The site to be covered is a strand-rich face of a small domain, and it sets a mixed problem. A shallow greasy strip needs apophobic partner, yet it is flanked by acidic side chains, by basic ones, and by polar loops whose exposed backbone needs hydrogen-bonding partners. A binder has to satisfy all of these at once with a few loops.

The target was a carboxypeptidase regulatory-like domain-containing protein from Filimonas, and the sequence shown may be one domain of it. The binder was a nanobody. Every structure here was computed, and every outcome was a score of the modelled interface, not a measurement; whether any of these designs binds is unknown. Residues are numbered sequentially along each chain.

Target sequence: MIMSITDSYRFVPYTIKGSVVAASDQRPLEKVYVSAVMGEEEALTDKNGNFELHTWQHLPITVQVVHADFVSEKVVLTDVSEKQVFRLRKK

Starting nanobody, the first incumbent: EVQLLESGGGLVQPGGSLRLSCAASGRPLNIFNTAWFRQAPGKERELVSEITSSNKTKYADSVKGRFTISRDNSKNTLYLQMNSLKPEDTAVYYCNASFYGDGSPEVYWGQGTLVTVSS

Folding the sequences together gives this model.
């Protein structure tokens, strides 16, 4: 299968850096599960809400964001060059 | 340390317009993700619009096409132009500046400005 033109010459995975915060007050959320490929390309946020995720997926990349106390989100990224901020709503 | 002061709220008829301002002191707003939130009576605070430090904008679906966020770095001021106002836009509007670096996050809030849309 031929990779897309945007991914044809990539020799390293994308690095997606970001933070997960509560939607209502932008407070950082620890221990949020963030994945592009469940079980393989995944990370947990630290005490400051920060994560770093490495992925070989082609853009656009769908990222799952899951925490037991918050409504799960799927975020579609068309650009990963900047730090991401994902917002979760409390259940 | 950043201090944020909102202004421009008031009473307006449906279909009217208002421009909110958020003047910042202490540090340049352009290093932050800056945003407007609002809280209607009895409801949770919600994101209205955001402009990132790299000038990318985001809008809540309920305000798309009616509200425009902007930032004037020379005046260190964040704006929200609100057109075609509806009664459901009635809320206290809050300015927010946030920075999520490698360390502890920085999150600053203004005290809010009231917008009332009523006949």
């Amino acid at each position: 299968m031929i990779m897309s033109i945007t991914d044809s010459y990539r020799f390293v995975p994308y690095t997606i850096k970001g933070s997960v915060v509560a939607a209502s007050d932008q407070r950082p959320l620890e221990k949020v599960y963030v994945s592009a490929v469940m079980g393989e390309e995944e990370a947990l946020t630290d005490k400051n809400g920060n994560f770093e995720l490495h992925t070989w997926q082609h853009l656009p990349i769908t990222v799952q964001v899951v925490h037991a106390d918050f409504v799960s989100e799927k975020v579609v990224l068309t650009d990963v060059s900047e730090k991401q901020v994902f917002r979760l709503r409390k259940k | 340390e950043v201090q944020l002061l909102e202004s421009g709220g008031g009473l307006v008829q449906p279909g009217g317009s208002l421009r909110l301002s958020c003047a910042a002191s202490g540090r340049p707003l352009n290093i932050f993700n800056t945003a407007w939130f609002r809280q209607a009576p009895g409801k949770e605070r919600e994101l209205v619009s955001e402009i990132t430090s790299s000038n990318k904008t985001k809008y809540a679906d309920s305000v798309k096409g009616r509200f425009t966020i902007s930032r004037d770095n020379s005046k260190n001021t964040l704006y929200l132009q609100m057109n075609s106002l509806k009664p459901e836009d009635t809320a206290v509007y809050y300015c927010n500046a946030s920075f999520y670096g490698d360390g502890s996050p920085e999150v600053y809030w203004g005290q809010g400005t009231l917008v009332t849309v009523s006949s």

In the starting model, binder Tyr100 lay against target Ser19, Val21 and Val85, the greasy strip. Binder Glu50 formed a salt bridge with target Arg87, and binder Lys56 did the same with target Asp79 and Glu82. Binder Asn96 hydrogen-bonded to target Gln26, while the backbones of binder Gly101 and Gly103 reached target Asn50, Lys83 and Asn48. Binder Phe37, Pro105 and Trp109 covered the loop from target Asp25 to Pro28.

## Variant 1: p.Val107Gln

Val107, late in CDR3, came near target Asp25 and Gln26 without making much of either. With p.Val107Gln in place, the target was predicted to be engaged far worse than by the incumbent, and the model gave no trustworthy placement of the binder. The contacts offered no explanation. The starting design stayed the incumbent.

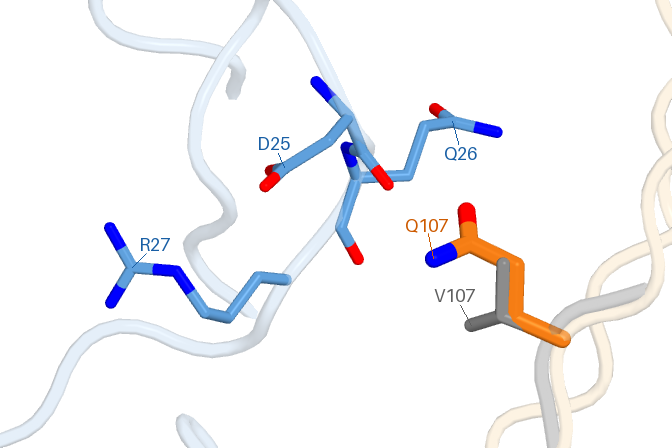
Close-up of p.Val107Gln laid onto the earlier design's pose, with the old side chain gray, the new one orange, and target Asp25, Gln26 and Arg27 blue. Dashes in these pictures mark polar contacts in a single prediction; the text counts only contacts that most of the models share.

## Variant 2: p.Asp102Gln

Asp102, in CDR3, sat at the edge of target Asn48, Asn50 and Lys83, with only light contact. Binding was examined for p.Asp102Gln, and the predicted result was near parity with the incumbent. Gln102 made the same light contacts, so the negative charge probably contributed little here. The replacement was not carried forward.

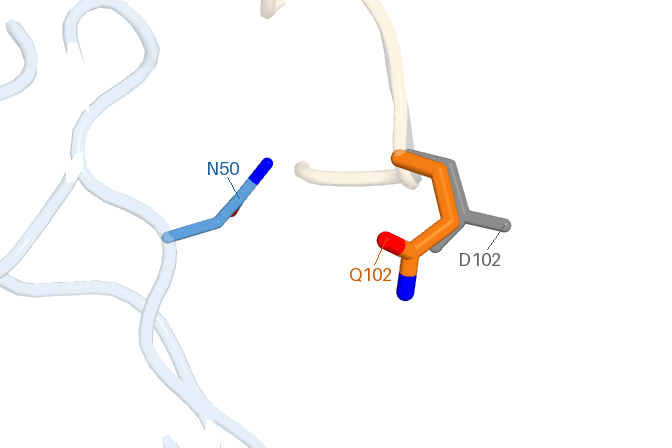
Close-up of p.Asp102Gln beside target Asn50.

## Variant 3: p.Glu50Asp with p.Tyr100Asn

Two residues changed together. Glu50, in CDR2, held the salt bridge with target Arg87; Tyr100, in CDR3, covered target Ser19, Val21 and Val85, with hydrogen bonds to Gln26 and Lys83. As a result of the pair, predicted affinity toward the target was largely lost, and no reliable pose emerged. Asn100 is small and polar, a likely poor match for the valines, but the pair cannot be divided: Asp50 kept the charge on a shorter side chain and may also have cost something. The incumbent was unchanged.

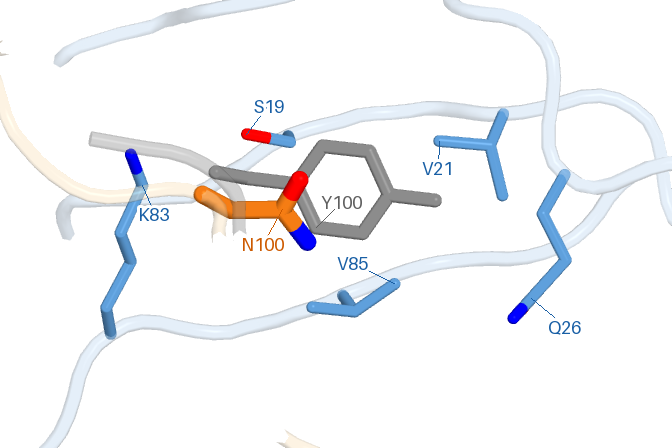
Close-up of p.Tyr100Asn laid onto the earlier design's pose, with target Ser19, Val21, Gln26, Lys83 and Val85.

## Variant 4: p.Glu50Tyr

Here Glu50, the partner of target Arg87, was replaced alone. With p.Glu50Tyr in place, the target was predicted to be engaged far worse than by the incumbent, again without a dependable pose. Tyrosine carries no negative charge to answer the arginine, which is the likely reason. The starting design still stood.

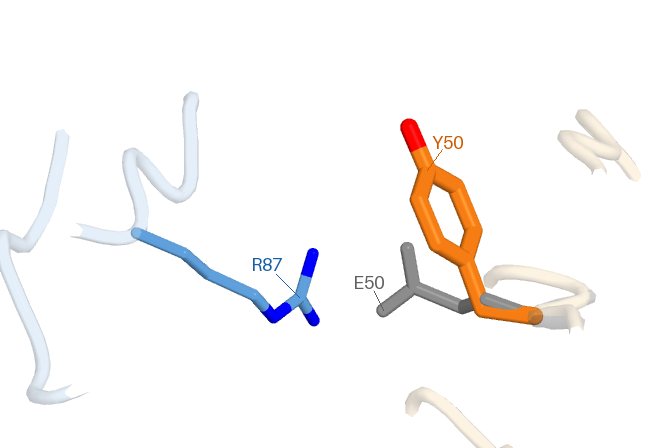
Close-up of p.Glu50Tyr laid onto the earlier design's pose, with target Arg87.

## Variant 5: p.Ile31Asp with p.Val107Gln

The glutamine at 107 returned, this time with a change in CDR1, where Ile31 had no steady contact with the target. Val107 still only neared target Asp25 and Gln26. Binding was examined for the pair, and the predicted result was a large gain over the incumbent. The Gln107 side chain now hydrogen-bonded to the backbone of target Asp25 and Gln26 and to the Gln26 side chain, which it also lay against; binder Leu47 settled on target Arg87. A polar amide suits that polar loop, but Gln107 alone had fared badly, and Asp31 touched nothing and was never tried alone, so the gain belongs to the pair. Both replacements were carried forward.

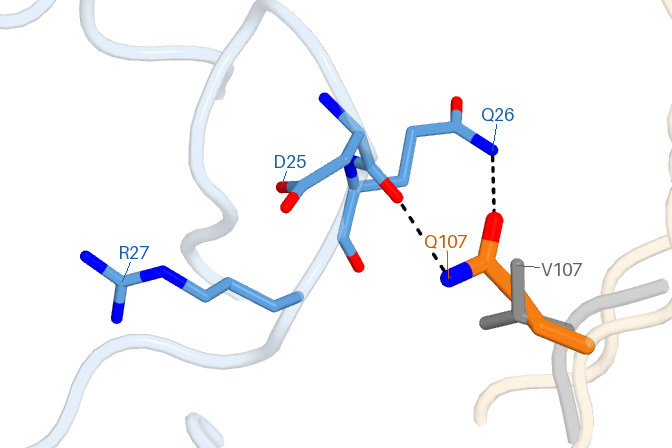
Close-up of p.Val107Gln with target Asp25, Gln26 and Arg27.

## Variant 6: p.Gly101Arg with p.Asp102Asn

Both changes fell at the tip of CDR3. The backbone of Gly101 hydrogen-bonded to target Asn50 and Lys83, and that of Asp102 to Asn50. As a result of the pair, predicted affinity was largely lost, and the pose could not be trusted. A bulky, positively charged arginine near target Lys83 is a plausible culprit, though the pair does not isolate it. The incumbent remained the variant 5 design.

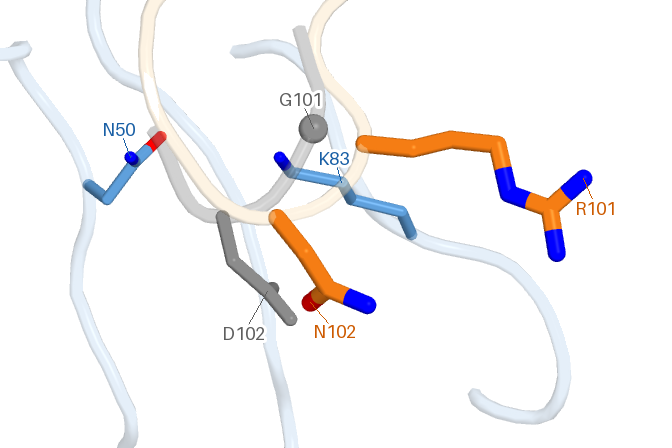
Close-up of p.Gly101Arg and p.Asp102Asn with target Asn50 and Lys83.

## Variant 7: p.Tyr100Phe

In the incumbent, Tyr100 lay on target Ser19 and Val21, and its backbone hydrogen-bonded to Lys83. With p.Tyr100Phe in place, the target was predicted to be engaged better than by the incumbent. Phe100 kept those contacts and also covered target Gln26 and Val85, while the binder Arg45 side chain gained a hydrogen bond to the backbone of Ser24. Losing the polar hydroxyl probably suited the ring to the valines. Phe100 was carried forward.

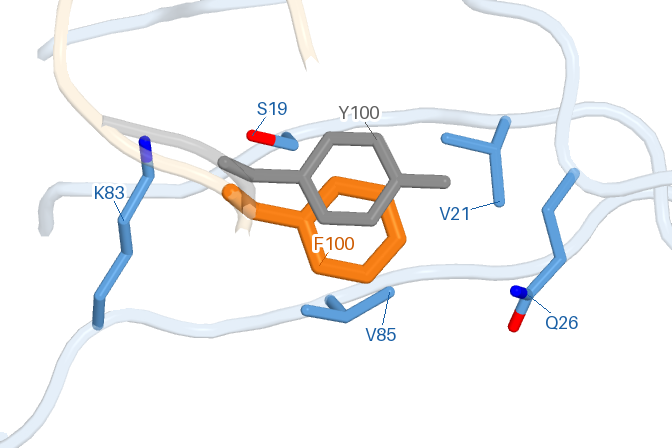
Close-up of p.Tyr100Phe with target Ser19, Val21, Gln26, Lys83 and Val85.

## Variant 8: p.Phe100Trp with p.Gly101Tyr

Phe100 covered target Ser19, Val21, Gln26 and Val85, and the neighboring Gly101 gave backbone hydrogen bonds to Asn50 and Lys83. Binding was examined for the pair, and the predicted result was a loss relative to the incumbent. Trp100 covered the same four residues, but the backbone bonds from 100 and 101 disappeared, as did those from Arg45 to Ser24 and from Asp102 to Asn50. Two larger side chains side by side may have pushed the loop away, though which mattered more is unresolved. The incumbent held.

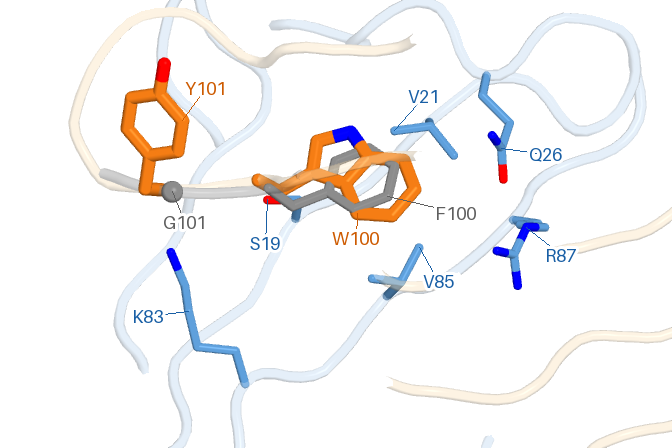
Close-up of p.Phe100Trp and p.Gly101Tyr with target Ser19, Val21, Gln26, Lys83, Val85 and Arg87.

## Variant 9: p.Lys56Glu

Lys56, in CDR2, formed a salt bridge with target Asp79. As a result of p.Lys56Glu, predicted affinity toward the target was lost. Glu56 now stood near target Glu82, negative beside negative, and a hydrogen bond from binder Ser104 to target Asn48 also went. The reversed charge is the likely cause. Lys56 was kept.

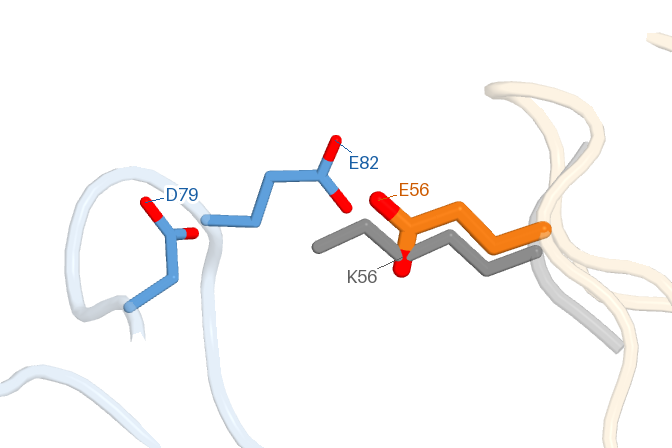
Close-up of p.Lys56Glu with target Asp79 and Glu82.

## Variant 10: p.Gly103Gln with p.Gln107Ser

Gly103 gave a backbone hydrogen bond to target Asn50, and Gln107 held the Asp25 and Gln26 stretch. With both replaced, the target was predicted to be engaged worse than by the incumbent. Gln103 was left with faint contact to Asn48 and Asn50, and Ser107 with faint contact to Asp25. Serine is probably too short to replace glutamine's contacts, but the share owed to each position is unknown. Neither change was kept.

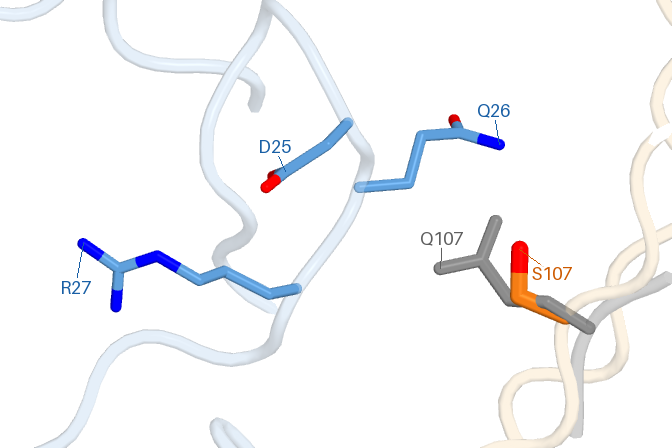
Close-up of p.Gln107Ser with target Asp25, Gln26 and Arg27.

## Variant 11: p.Asn96Thr with p.Gly101Gln

Asn96, at the start of CDR3, hydrogen-bonded to target Gln26; Gly101 made its backbone bonds to Asn50 and Lys83. Binding was examined for the pair, and the predicted result was a severe loss relative to the incumbent, with no pose worth reading. Thr96 lacks the amide of asparagine and Gln101 adds bulk, so either could be at fault. The incumbent was unchanged.

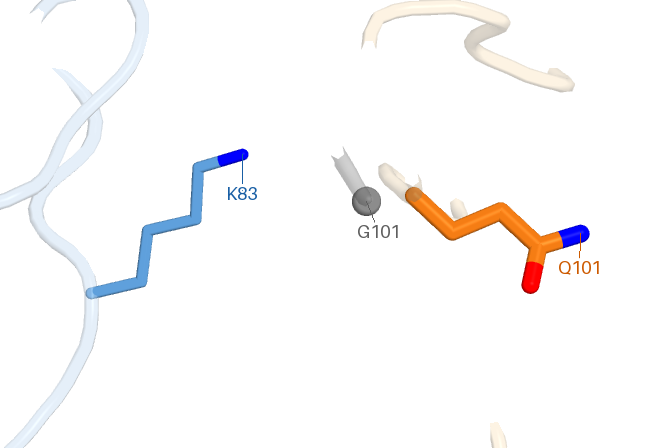
Close-up of p.Gly101Gln laid onto the earlier design's pose, with target Lys83.

## Variant 12: p.Asn30Ser

Asn30, in CDR1, had no steady contact with the target. As a result of p.Asn30Ser, predicted affinity was neither clearly gained nor lost. Ser30 made no steady contact either, which fits a position away from the interface. Asn30 stayed.

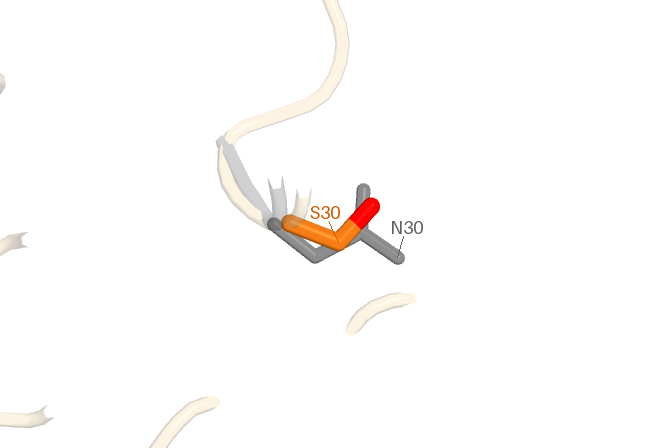
Close-up of p.Asn30Ser, with no target residue close enough to be drawn.

## Variant 13: p.Glu50Trp with p.Ser104Gln

Glu50 still paired with target Arg87, and Ser104, in CDR3, hydrogen-bonded to target Asn48. With both replaced, the target was predicted to be engaged far worse than by the incumbent, and the pose was unreliable. Tryptophan, like the tyrosine tried earlier at 50, cannot supply the missing negative charge; what Gln104 added to the loss is unclear. Neither replacement went forward.

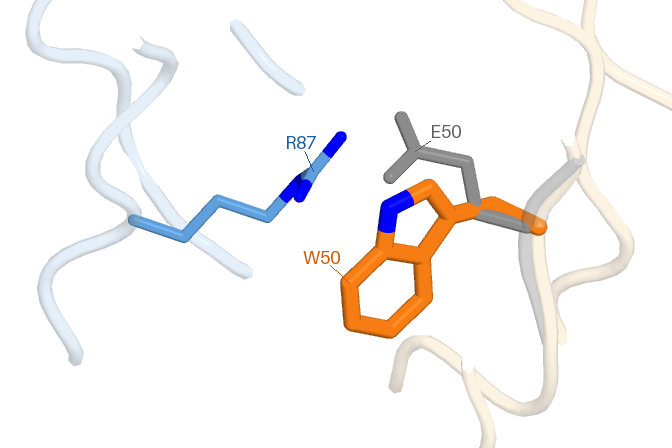
Close-up of p.Glu50Trp laid onto the earlier design's pose, with target Arg87.

## Variant 14: p.Phe100Met with p.Gly103Val

Phe100 covered the greasy strip, and the Gly103 backbone bonded to target Asn50. Binding was examined for the pair, and the predicted result was a large loss relative to the incumbent. Met100 kept Ser19, Val21, Gln26 and the backbone bond to Lys83 but gave up Val85; the Val103 backbone moved to Asn48. Hydrogen bonds from binder Ser98 to Gln26 and Ser104 to Asn48 vanished too. Methionine lacks the flat aromatic face, a possible reason, but the pair leaves it unproven. The incumbent stood.

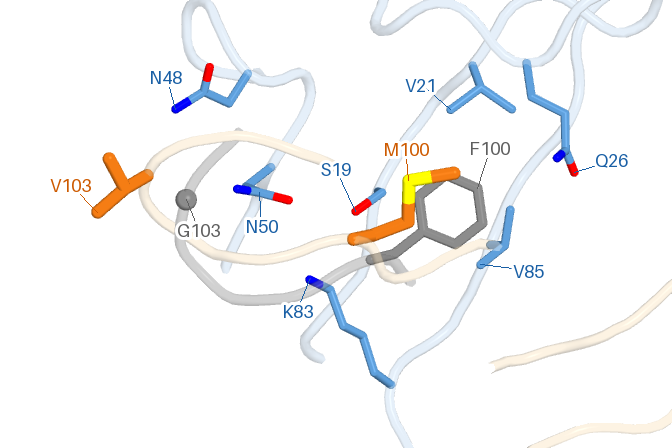
Close-up of p.Phe100Met and p.Gly103Val with target Ser19, Val21, Gln26, Asn48, Asn50, Lys83 and Val85.

## Variant 15: p.Ser98Ala with p.Ser104Gly

Two CDR3 serines were replaced: Ser98, hydrogen-bonded to target Gln26, and Ser104, hydrogen-bonded to target Asn48. As a result of the pair, predicted affinity toward the target was gained. Yet both of those bonds were lost, along with backbone bonds from Gly101 to Lys83 and Gly103 to Asn50; only one from Asp102 to Asn48 appeared. The contacts do not explain the gain, nor show which replacement brought it. Both were carried forward.

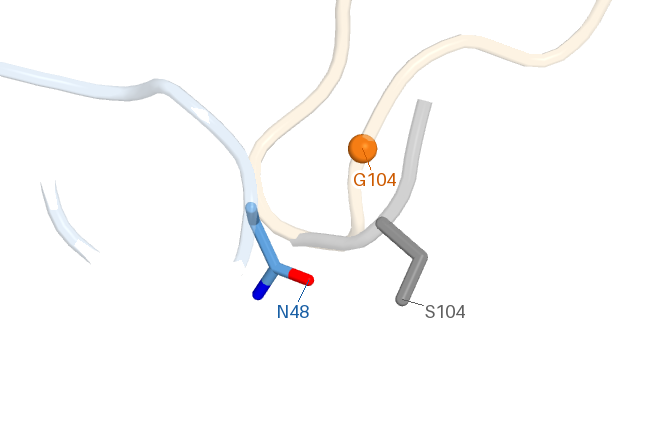
Close-up of p.Ser104Gly with target Asn48.

## Variant 16: p.Gly104Tyr

Gly104 made only light contact with target Asn48 and Asn50. With p.Gly104Tyr in place, the target was predicted to be engaged about as well as by the incumbent. Tyr104 lay against target Pro28, and the backbone bonds from Gly101 to Lys83 and Gly103 to Asn50 returned, while that from Asp102 to Asn48 was lost. The gains and losses may roughly have offset each other. Gly104 was retained.

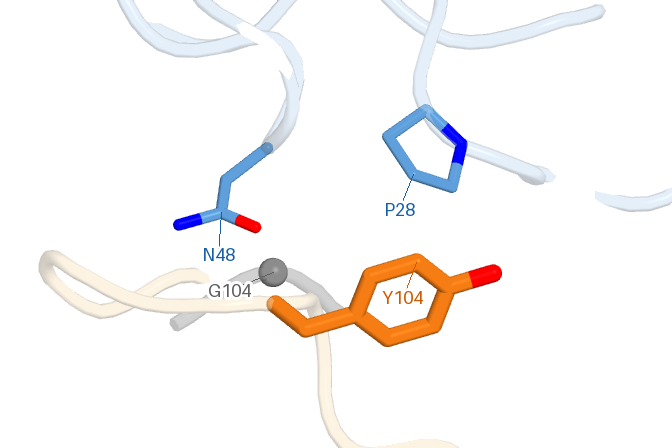
Close-up of p.Gly104Tyr with target Pro28 and Asn48.

## The final design

The overall best was the variant 15 design, carrying p.Ile31Asp, p.Ser98Ala, p.Tyr100Phe, p.Ser104Gly and p.Val107Gln. It was predicted to engage the target far better than the starting nanobody, through a confidently modelled interface.

Final nanobody: EVQLLESGGGLVQPGGSLRLSCAASGRPLNDFNTAWFRQAPGKERELVSEITSSNKTKYADSVKGRFTISRDNSKNTLYLQMNSLKPEDTAVYYCNAAFFGDGGPEQYWGQGTLVTVSS

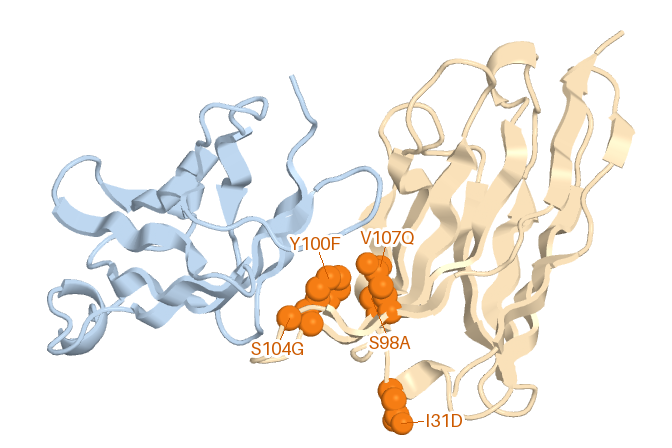
The whole final complex, with the target pale blue, the binder pale orange, and the side chains that differ from the start as orange spheres.

## What this target wants from a binder

The predictions favor a flat aromatic side chain at binder position 100, against target Val21 and Val85. Phenylalanine beat tyrosine in a direct comparison; tryptophan, methionine and asparagine all fared worse, but always beside a second change. They also favor charges that answer the target's own: glutamate at 50 facing Arg87, where uncharged tyrosine alone was ruinous, and lysine at 56 facing Asp79 and Glu82, where a negative charge was costly.

At 107, glutamine suits the polar stretch of target Asp25 and Gln26, but its benefit appeared only alongside Asp31. Asparagine at 96 and glycine at 101 and 103 are best left alone, since every design that changed them lost ground, though never through a single change. Positions 30 and 102 tolerated a lone polar swap, and 104 accepted either glycine or tyrosine. The things to avoid are like charges facing each other, loss of the charge at 50, and bulk at the tip of CDR3, the last with the doubt that paired changes leave.